Substitutions in a minibinder against a Streptomyces anti-sigma factor antagonist

The target was an anti-sigma factor antagonist from Streptomyces.

Target sequence: MPPPQLNVYRHDRDTRALITLAGEIDLATAPQVSKALAECLPDGIRSIDVDLTAVTFCGASGLNAFLTAFRLVTDAGMTLRLHYPSQTMARVIEITGTGFLLHPVLTGRARSHRVPVAVGGAL

Starting binder sequence: GGLTREELAKILDEQLKDLASRGKKNAPLRRNFERMRLEVPFMLKANLEIFVAGVRRHLEMIEANGGTAEGLEAAERRARRRRQ

Modelled complex:
Amino acid sequence: MPPPQLNVYRHDRDTRALITLAGEIDLATAPQVSKALAECLPDGIRSIDVDLTAVTFCGASGLNAFLTAFRLVTDAGMTLRLHYPSQTMARVIEITGTGFLLHPVLTGRARSHRVPVAVGGAL
Amino acid sequence: GGLTREELAKILDEQLKDLASRGKKNAPLRRNFERMRLEVPFMLKANLEIFVAGVRRHLEMIEANGGTAEGLEAAERRARRRRQ
Repeated sequence: MPPPQLNVYRHDRDTRALITLAGEIDLATAPQVSKALAECLPDGIRSIDVDLTAVTFCGASGLNAFLTAFRLVTDAGMTLRLHYPSQTMARVIEITGTGFLLHPVLTGRARSHRVPVAVGGAL
Repeated sequence: GGLTREELAKILDEQLKDLASRGKKNAPLRRNFERMRLEVPFMLKANLEIFVAGVRRHLEMIEANGGTAEGLEAAERRARRRRQ
């Protein structure tokens, strides 16, 4: 069995970071994703865009990495958005209720609803 | 959170039984949820709560649309087609 592999590329333009991922995101490779996203915080980045076009598999560990990063960067006032997920990944995101990763609620920042950190999202 | 992990494991087991009954067109989705089920012990507590709420709502929507994922998917395709 060939080992899973993931290539992570980052290209910055001003305060935007484009993170391009290629390959499979699973338990073995998700730490590479977490590291790349977390490194944007000390680098003065204000918005992170993740290109998933070349991602052939993204499991729960990948979603876990994106959710953790999303919370981390939004707590810092930054934005994170995923782009071009596969059909299967888009269905997983839909079923798990994590659509805010694809379509963050950016208009009406003054609104109180946030990514919930508690059951029910009533905070 | 042990209760939240136990809850997520239970609802993922329910989701997997539904996917297993649906045939090979759901194989990629089933494989993804099988991997998620194995990763529950490694998930952060806050992420567990998000997944529990999302998957529970999805199972509820399946019941509202005739109790099948196919029924829900067909309804979603019709709505998307009408908007485009």

All structures and binding outcomes described here were predicted by computation, and none was measured.

(1) The first variant carried F42Y, in helix 2 of the binder, where F42 had no consistent contact with the target. Predicted binding was essentially unchanged, and the starting design remained the running best. Y42 rested against L27 in a target loop, but that contact apparently added little on its own.

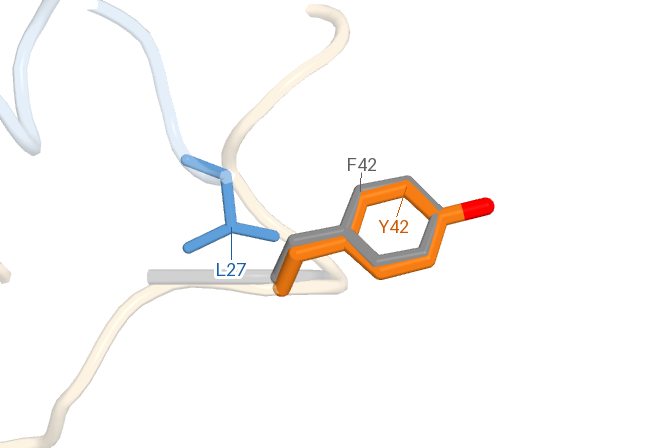
F42Y near target L27, with the old binder overlaid on the new pose; the old side chain is gray, the new one orange and target residues blue. Only one of the repeated predictions is pictured each time, with dashes for its possible hydrogen bonds; only those that persist from model to model count as bonds in the text.

(2) G54L replaced a helix 3 glycine that only grazed target I95, T96 and G97. The substitution was predicted to be very harmful and was dropped. The variant could not be placed reliably on the target. Glycine has no side chain, so it probably allowed a close approach that left no room for leucine.

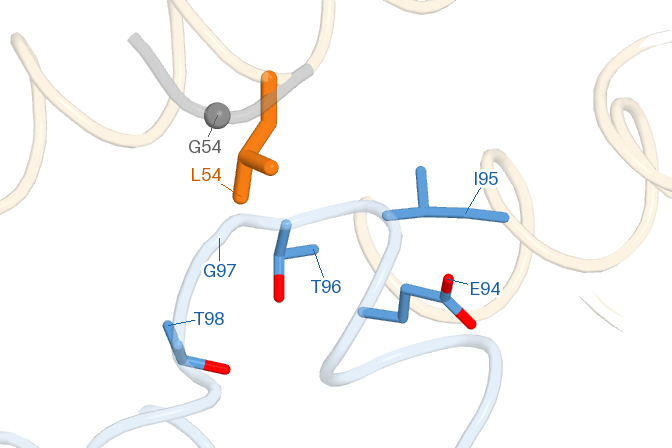
G54L overlaid on the earlier design's pose, beside target I95, T96 and G97.

(3) E76K reversed the charge of a helix 4 residue that formed a salt bridge with target R91 and lay near the like-charged target E94. It was predicted to be harmless but no help, and E76 was retained. K76 paired with E94 instead. With opposite charges close together here, the target seemed able to offer a partner to either side chain.

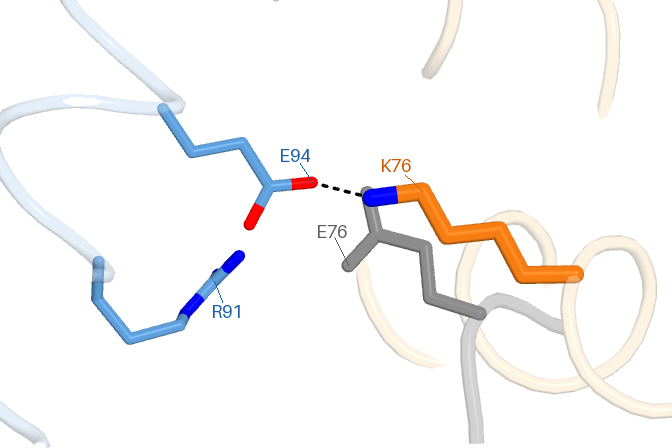
E76K with target R91 and E94.

(4) E49F+F51Y altered helix 3, where E49 touched target A118 and F51 lay against target L63, L67, T96 and T98. The variant ranked lower than the running best and was set aside. No dependable model of the complex emerged. A tyrosine hydroxyl may have been poorly suited to the largely nonpolar surroundings of position 51, but its effect could not be separated from that of E49F.

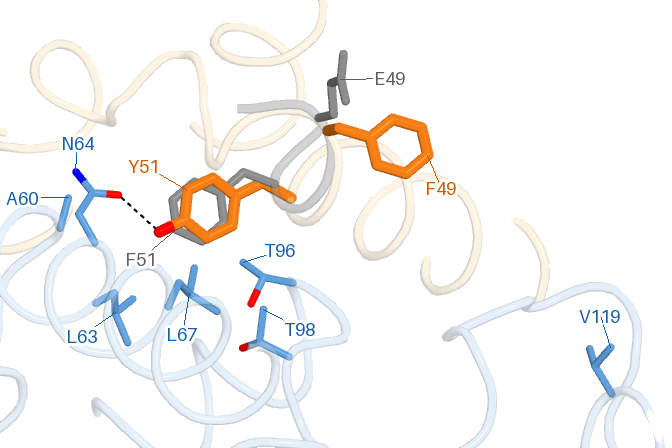
E49F+F51Y with target residues including L63, L67, T96, T98 and V119.

(5) V55K put a lysine in helix 3 in place of a valine that contacted target T96. This was predicted to weaken binding, so valine stayed. The binder's position on the target became uncertain. A long, charged side chain was probably hard to accommodate where a compact, nonpolar one had met the target.

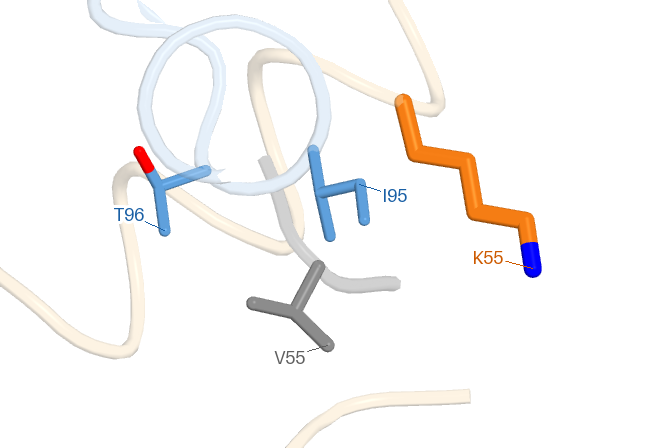
V55K overlaid on the earlier design's pose, with target I95 and T96.

(6) In helix 2, L29E replaced a leucine nestled against R91, V92 and I95 on a target helix. Predicted binding was greatly reduced, and the substitution was rejected. The prediction gave no trustworthy bound arrangement. Although glutamate could in principle pair with R91, the loss of nonpolar packing and the cost of shielding a charge from water likely mattered more.

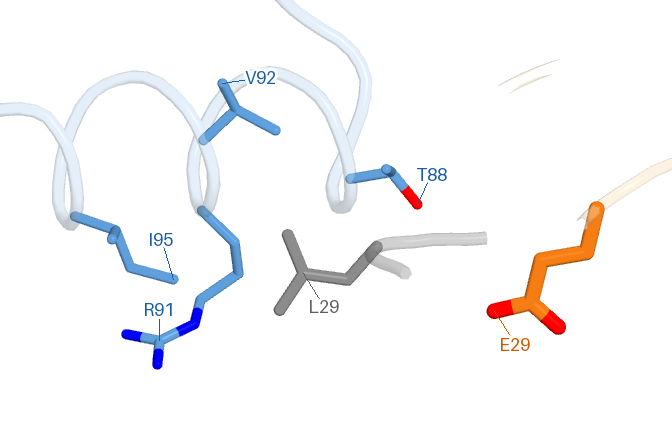
L29E overlaid on the earlier design's pose, with target T88, R91, V92 and I95.

(7) F33L shortened a helix 2 side chain that lay against target V92, I95 and T96. The variant was expected to be a weaker binder and was not kept. Its placement was too uncertain for new contacts to be assigned. Since leucine is also hydrophobic, the size or flat shape of the phenylalanine ring appeared to matter.

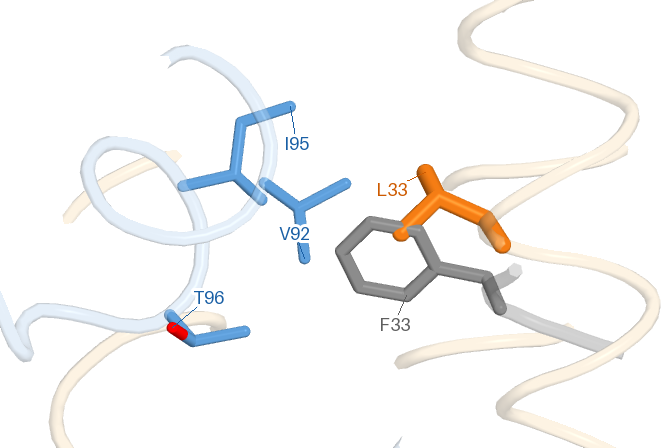
F33L with target V92, I95 and T96.

(8) M43H+I50V combined a substitution in a binder loop with one in helix 3. M43 had brushed target N64, and I50 had made only light contact with target R71, T96, T98 and P116. The pair ranked far lower, leaving the starting design as the running best. No reliable binding mode was found, and such faint original contacts did not explain so large a loss. Either residue may have helped to hold the binder's own shape.

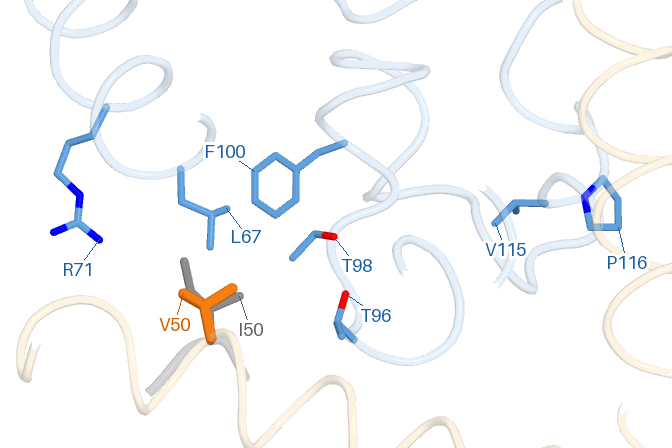
I50V with target residues including R71, T96, T98 and P116.

(9) F42Y+L44D joined the substitution from variant 1 to one in the loop after helix 2. F42 had no lasting target contact, while L44 leaned on target T68. Predicted binding was greatly improved, and this variant became the running best. Y42 again met target L27. D44 hydrogen-bonded to T68 and lay against target N64, with which it also formed a backbone hydrogen bond; elsewhere, binder E73 lost its salt bridge to target R91. Because F42Y alone had made little difference, the gain probably came from L44D, by itself or together with the tyrosine. Aspartate plausibly suited this polar part of the target helix better than leucine.

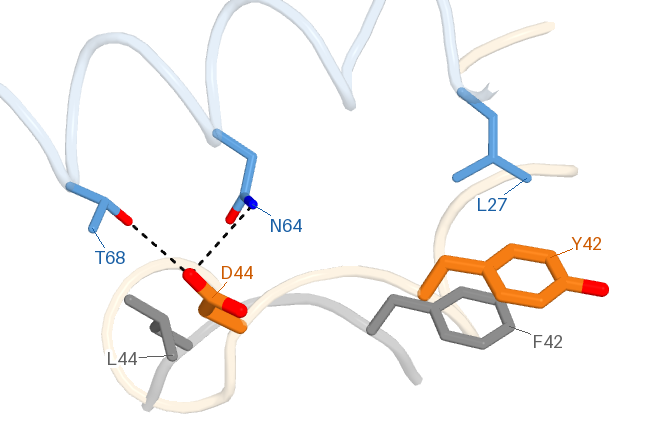
F42Y+L44D with target L27, N64 and T68.

(10) F51V removed an aromatic ring from helix 3 that, in the running best, contacted target L63 and L67. The substitution was predicted to strengthen binding greatly and was carried forward. V51 touched target T96, and contacts shifted well beyond that site. Binder L19, N32 and M36 gained contacts with target I95, T88 and G59, respectively, while binder L29 lost target V92 and I95, and N32 also lost V92. The smaller side chain may have let the binder settle into a better overall fit.

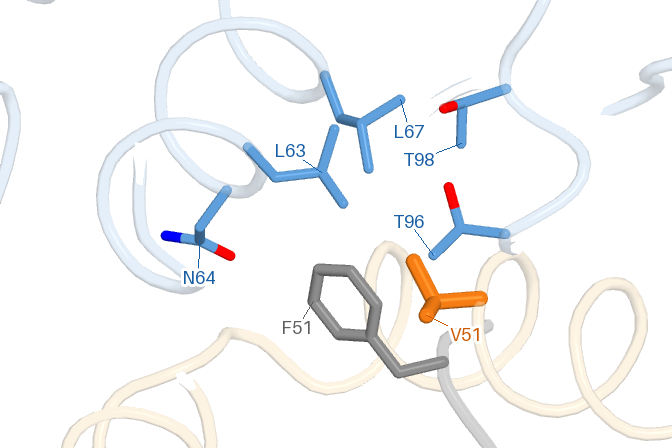
F51V with target L63, N64, L67, T96 and T98.

(11) G23Y introduced a tyrosine into helix 1, at a glycine with no regular target contact. It was predicted to be helpful, and the variant became the running best. Y23 hydrogen-bonded to target R91 and lay against target I95, and binder N32 regained contact with target V92. Tyrosine's ring and hydroxyl suited this mixed surface, although simply replacing a flexible glycine may also have steadied the helix.

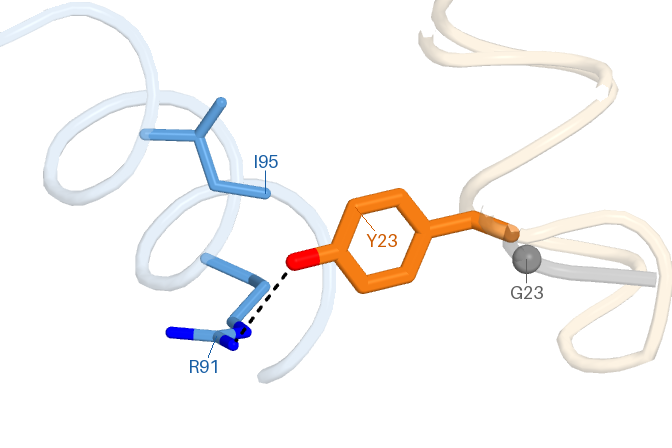
G23Y with target R91 and I95.

(12) E39R reversed a charge in helix 2. E39 had contacted target D26, G59, A60 and S61, with hydrogen bonds to the target backbone at L27, A60 and S61 and to the S61 side chain. Predicted binding was about the same, and the running best stood. R39 lacked those hydrogen bonds but lay along D26 and L27, and both it and binder R35 formed salt bridges with D26. The new charge pairing may have offset what was lost.

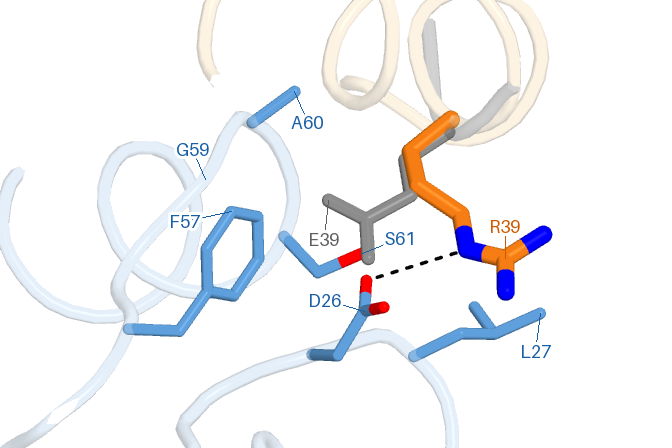
E39R with target D26, L27, G59, A60 and S61.

(13) E39D kept the charge of the same glutamate but shortened its reach toward target D26, L27 and G59 through S61. The variant ranked about level with the running best and was not adopted. D39 preserved the hydrogen bonds to target A60 and S61, though not the one to L27. Binder R35 gained a salt bridge with D26, and binder M36 lost contact with A60. The shorter acid seemed sufficient for much of the glutamate's role.

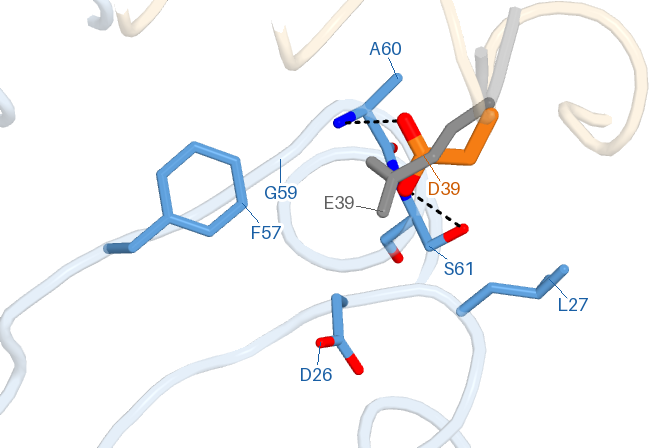
E39D with target D26, L27, G59, A60 and S61.

(14) E39W+R57N replaced that hydrogen-bonding glutamate along with a helix 3 arginine that had no persistent target contact. Together they were predicted to weaken binding severely, and neither was kept. W39 touched target L27 and A60 but made none of the former hydrogen bonds. Binder N32 lost target F57, while binder D44 gained a salt bridge with target R71. A bulky ring at a polar site was a plausible cause, but an effect of R57N on the binder itself could not be excluded.

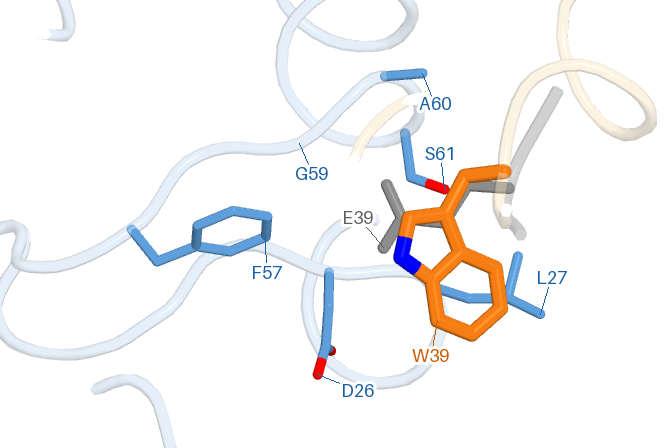
E39W with target D26, L27, F57, A60 and S61.

(15) L3P changed a loop residue near the binder's N terminus that did not steadily engage the target. Predicted binding was effectively unchanged, and L3 was retained. P3 likewise found no stable partner. Proline often disrupts helices, but it was probably tolerated here because it fell in a terminal loop.

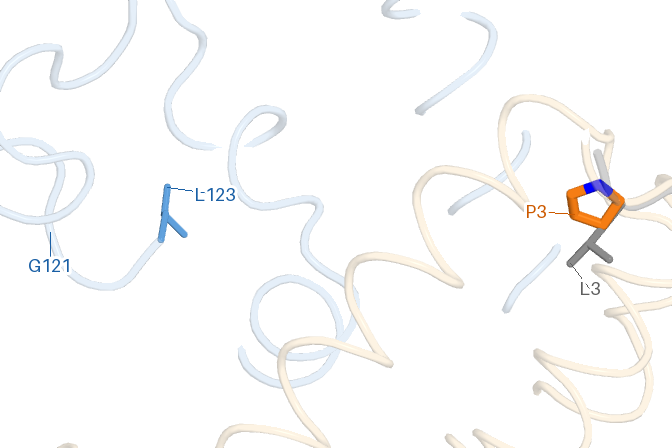
L3P with target G121 and L123.

(16) M36W+R56Y altered helices 2 and 3. M36 had rested on target G59, A60 and V92, whereas R56 had no sustained target contact. The pair was predicted to be harmless, with no advantage over the running best, which stayed in place. W36 kept the methionine's contacts, reached target L63 and T96, and hydrogen-bonded to the backbone of target C58; Y56 remained unengaged. Binder E39 gained packing against target L27 and binder D44 a hydrogen bond to target N64, while binder N32 lost V92. The site apparently had room for a larger residue, but the added contacts did not translate into a higher rank.

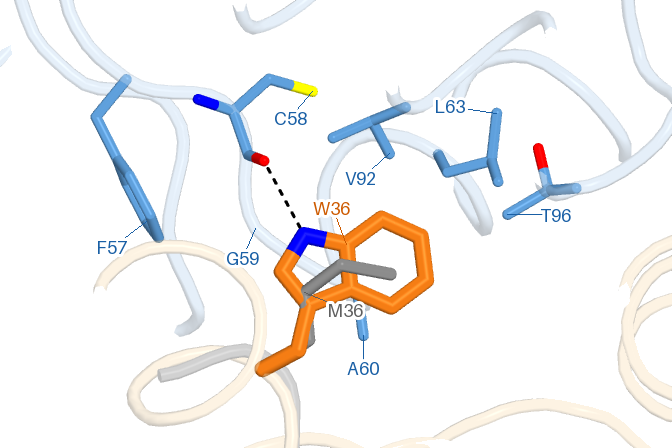
M36W with target C58, G59, A60, L63, V92 and T96.

(17) Y23I+N32H replaced the helix 1 tyrosine that engaged target R91 and I95, and a helix 2 asparagine that touched target F57, T88 and V92 and hydrogen-bonded to the backbone of target C58. The variant ranked about the same and was not carried forward. H32 reproduced the asparagine's contacts, but I23 had no regular partner. Binder F33 gained target V92, and binder E73 took over from E76 in pairing with R91. The tyrosine's contacts thus seemed dispensable in this combination, perhaps because isoleucine also supported the helix better than glycine, or because H32 compensated.

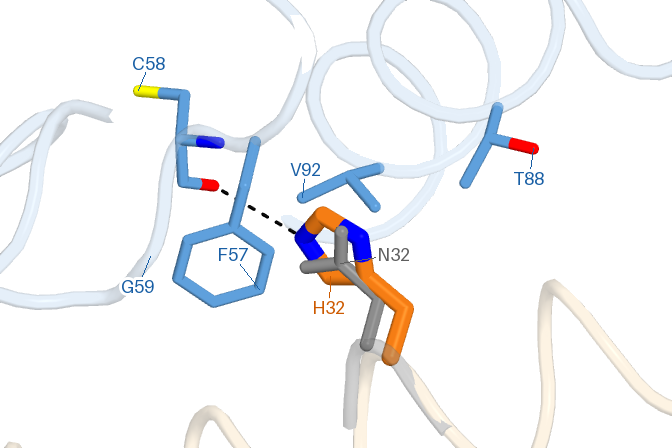
N32H with target F57, C58, G59, T88 and V92.

(18) L29K placed a positive charge at the helix 2 leucine, which in the running best lay against target R91. The substitution was predicted to be harmful and was discarded. K29 still touched R91, but binder Y23 lost its hold on R91 and target I95. Binder N32 also lost target F57, although binder F33 gained target V92. Repulsion from R91 may have contributed, but since glutamate had also fared poorly here, a preference for a nonpolar side chain was the simpler explanation.

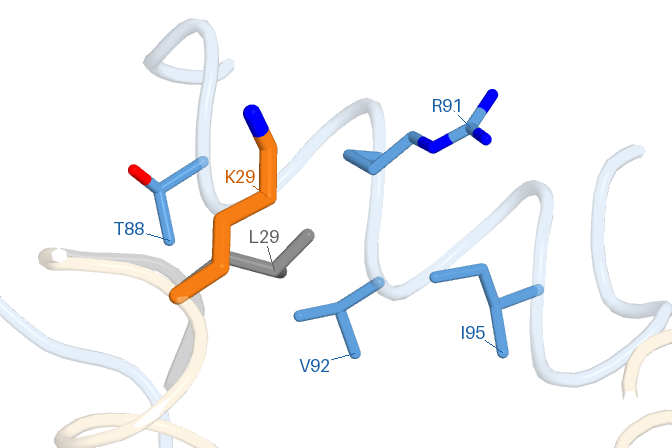
L29K with target T88, R91, V92 and I95.

(19) R35H+E39A changed two charged residues in helix 2. R35 had formed a salt bridge with target E24 and lain against target F57, and E39 had hydrogen-bonded to target L27, A60 and S61. Predicted binding was reduced, and the running best was retained. H35 still touched F57, and A39 still touched A60 and S61, but the salt bridge and hydrogen bonds were gone. Binder N32 also lost target F57 and T88, and binder M43 lost A60. The missing polar interactions probably accounted for the decline, though neither substitution was tested alone.

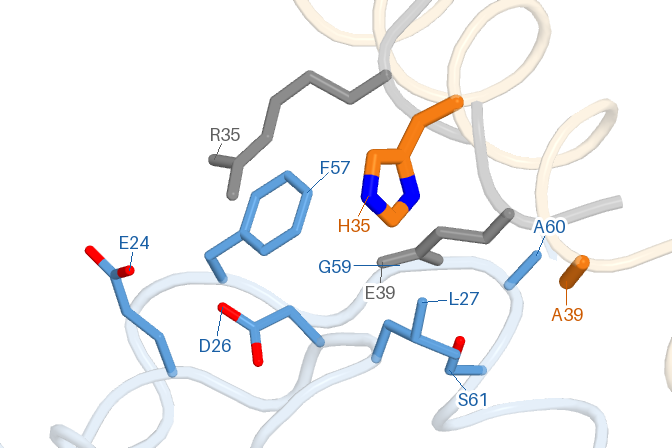
R35H+E39A with target E24, D26, L27, F57, A60 and S61.

The best design overall was variant 11, which carried G23Y+F42Y+L44D+F51V relative to the start. It was expected to be a much stronger binder than the starting design, and its interface was modelled with confidence.

Final binder sequence: GGLTREELAKILDEQLKDLASRYKKNAPLRRNFERMRLEVPYMDKANLEIVVAGVRRHLEMIEANGGTAEGLEAAERRARRRRQ

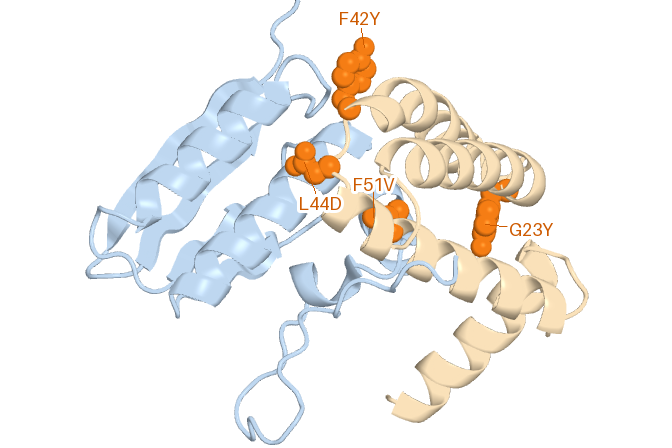
The whole final complex, with the target in pale blue, the binder in pale orange and the side chains that differ from the start as orange spheres.

Taken together, the predictions favored a binder that covered the target helix running through R91, V92, I95 and T96 with mostly nonpolar side chains of suitable size. Binder L19, Y23, L29, F33, M36, V51, V55 and H58 lined this surface. The preferred residues were leucine at 29, phenylalanine rather than leucine at 33, valine at 51 and 55, and glycine at 54. Tyrosine was favored over glycine at 23, although isoleucine there, like tryptophan at 36, was tolerated as part of a pair.

Around that surface, the predictions favored polar partners. Binder D44 and N47 met the target helix bearing N64, T68 and R71, with aspartate apparently preferred to leucine at 44; N47 was never varied. Binder N32, R35 and E39 engaged the target loops around E24 to L27 and F57 to G59, together with the adjoining A60 and S61. Position 39 accepted glutamate, aspartate or arginine, each of which made hydrogen bonds or a salt bridge. Single substitutions at binder positions 3, 42 and 76 made little difference.

The predictions argued against either charge at binder position 29, lysine at 55, leucine at 54 and a bulky ring at 51. They also disfavored M43H+I50V and both pairs that left position 39 without polar interactions, although in those cases the responsible substitution remained uncertain.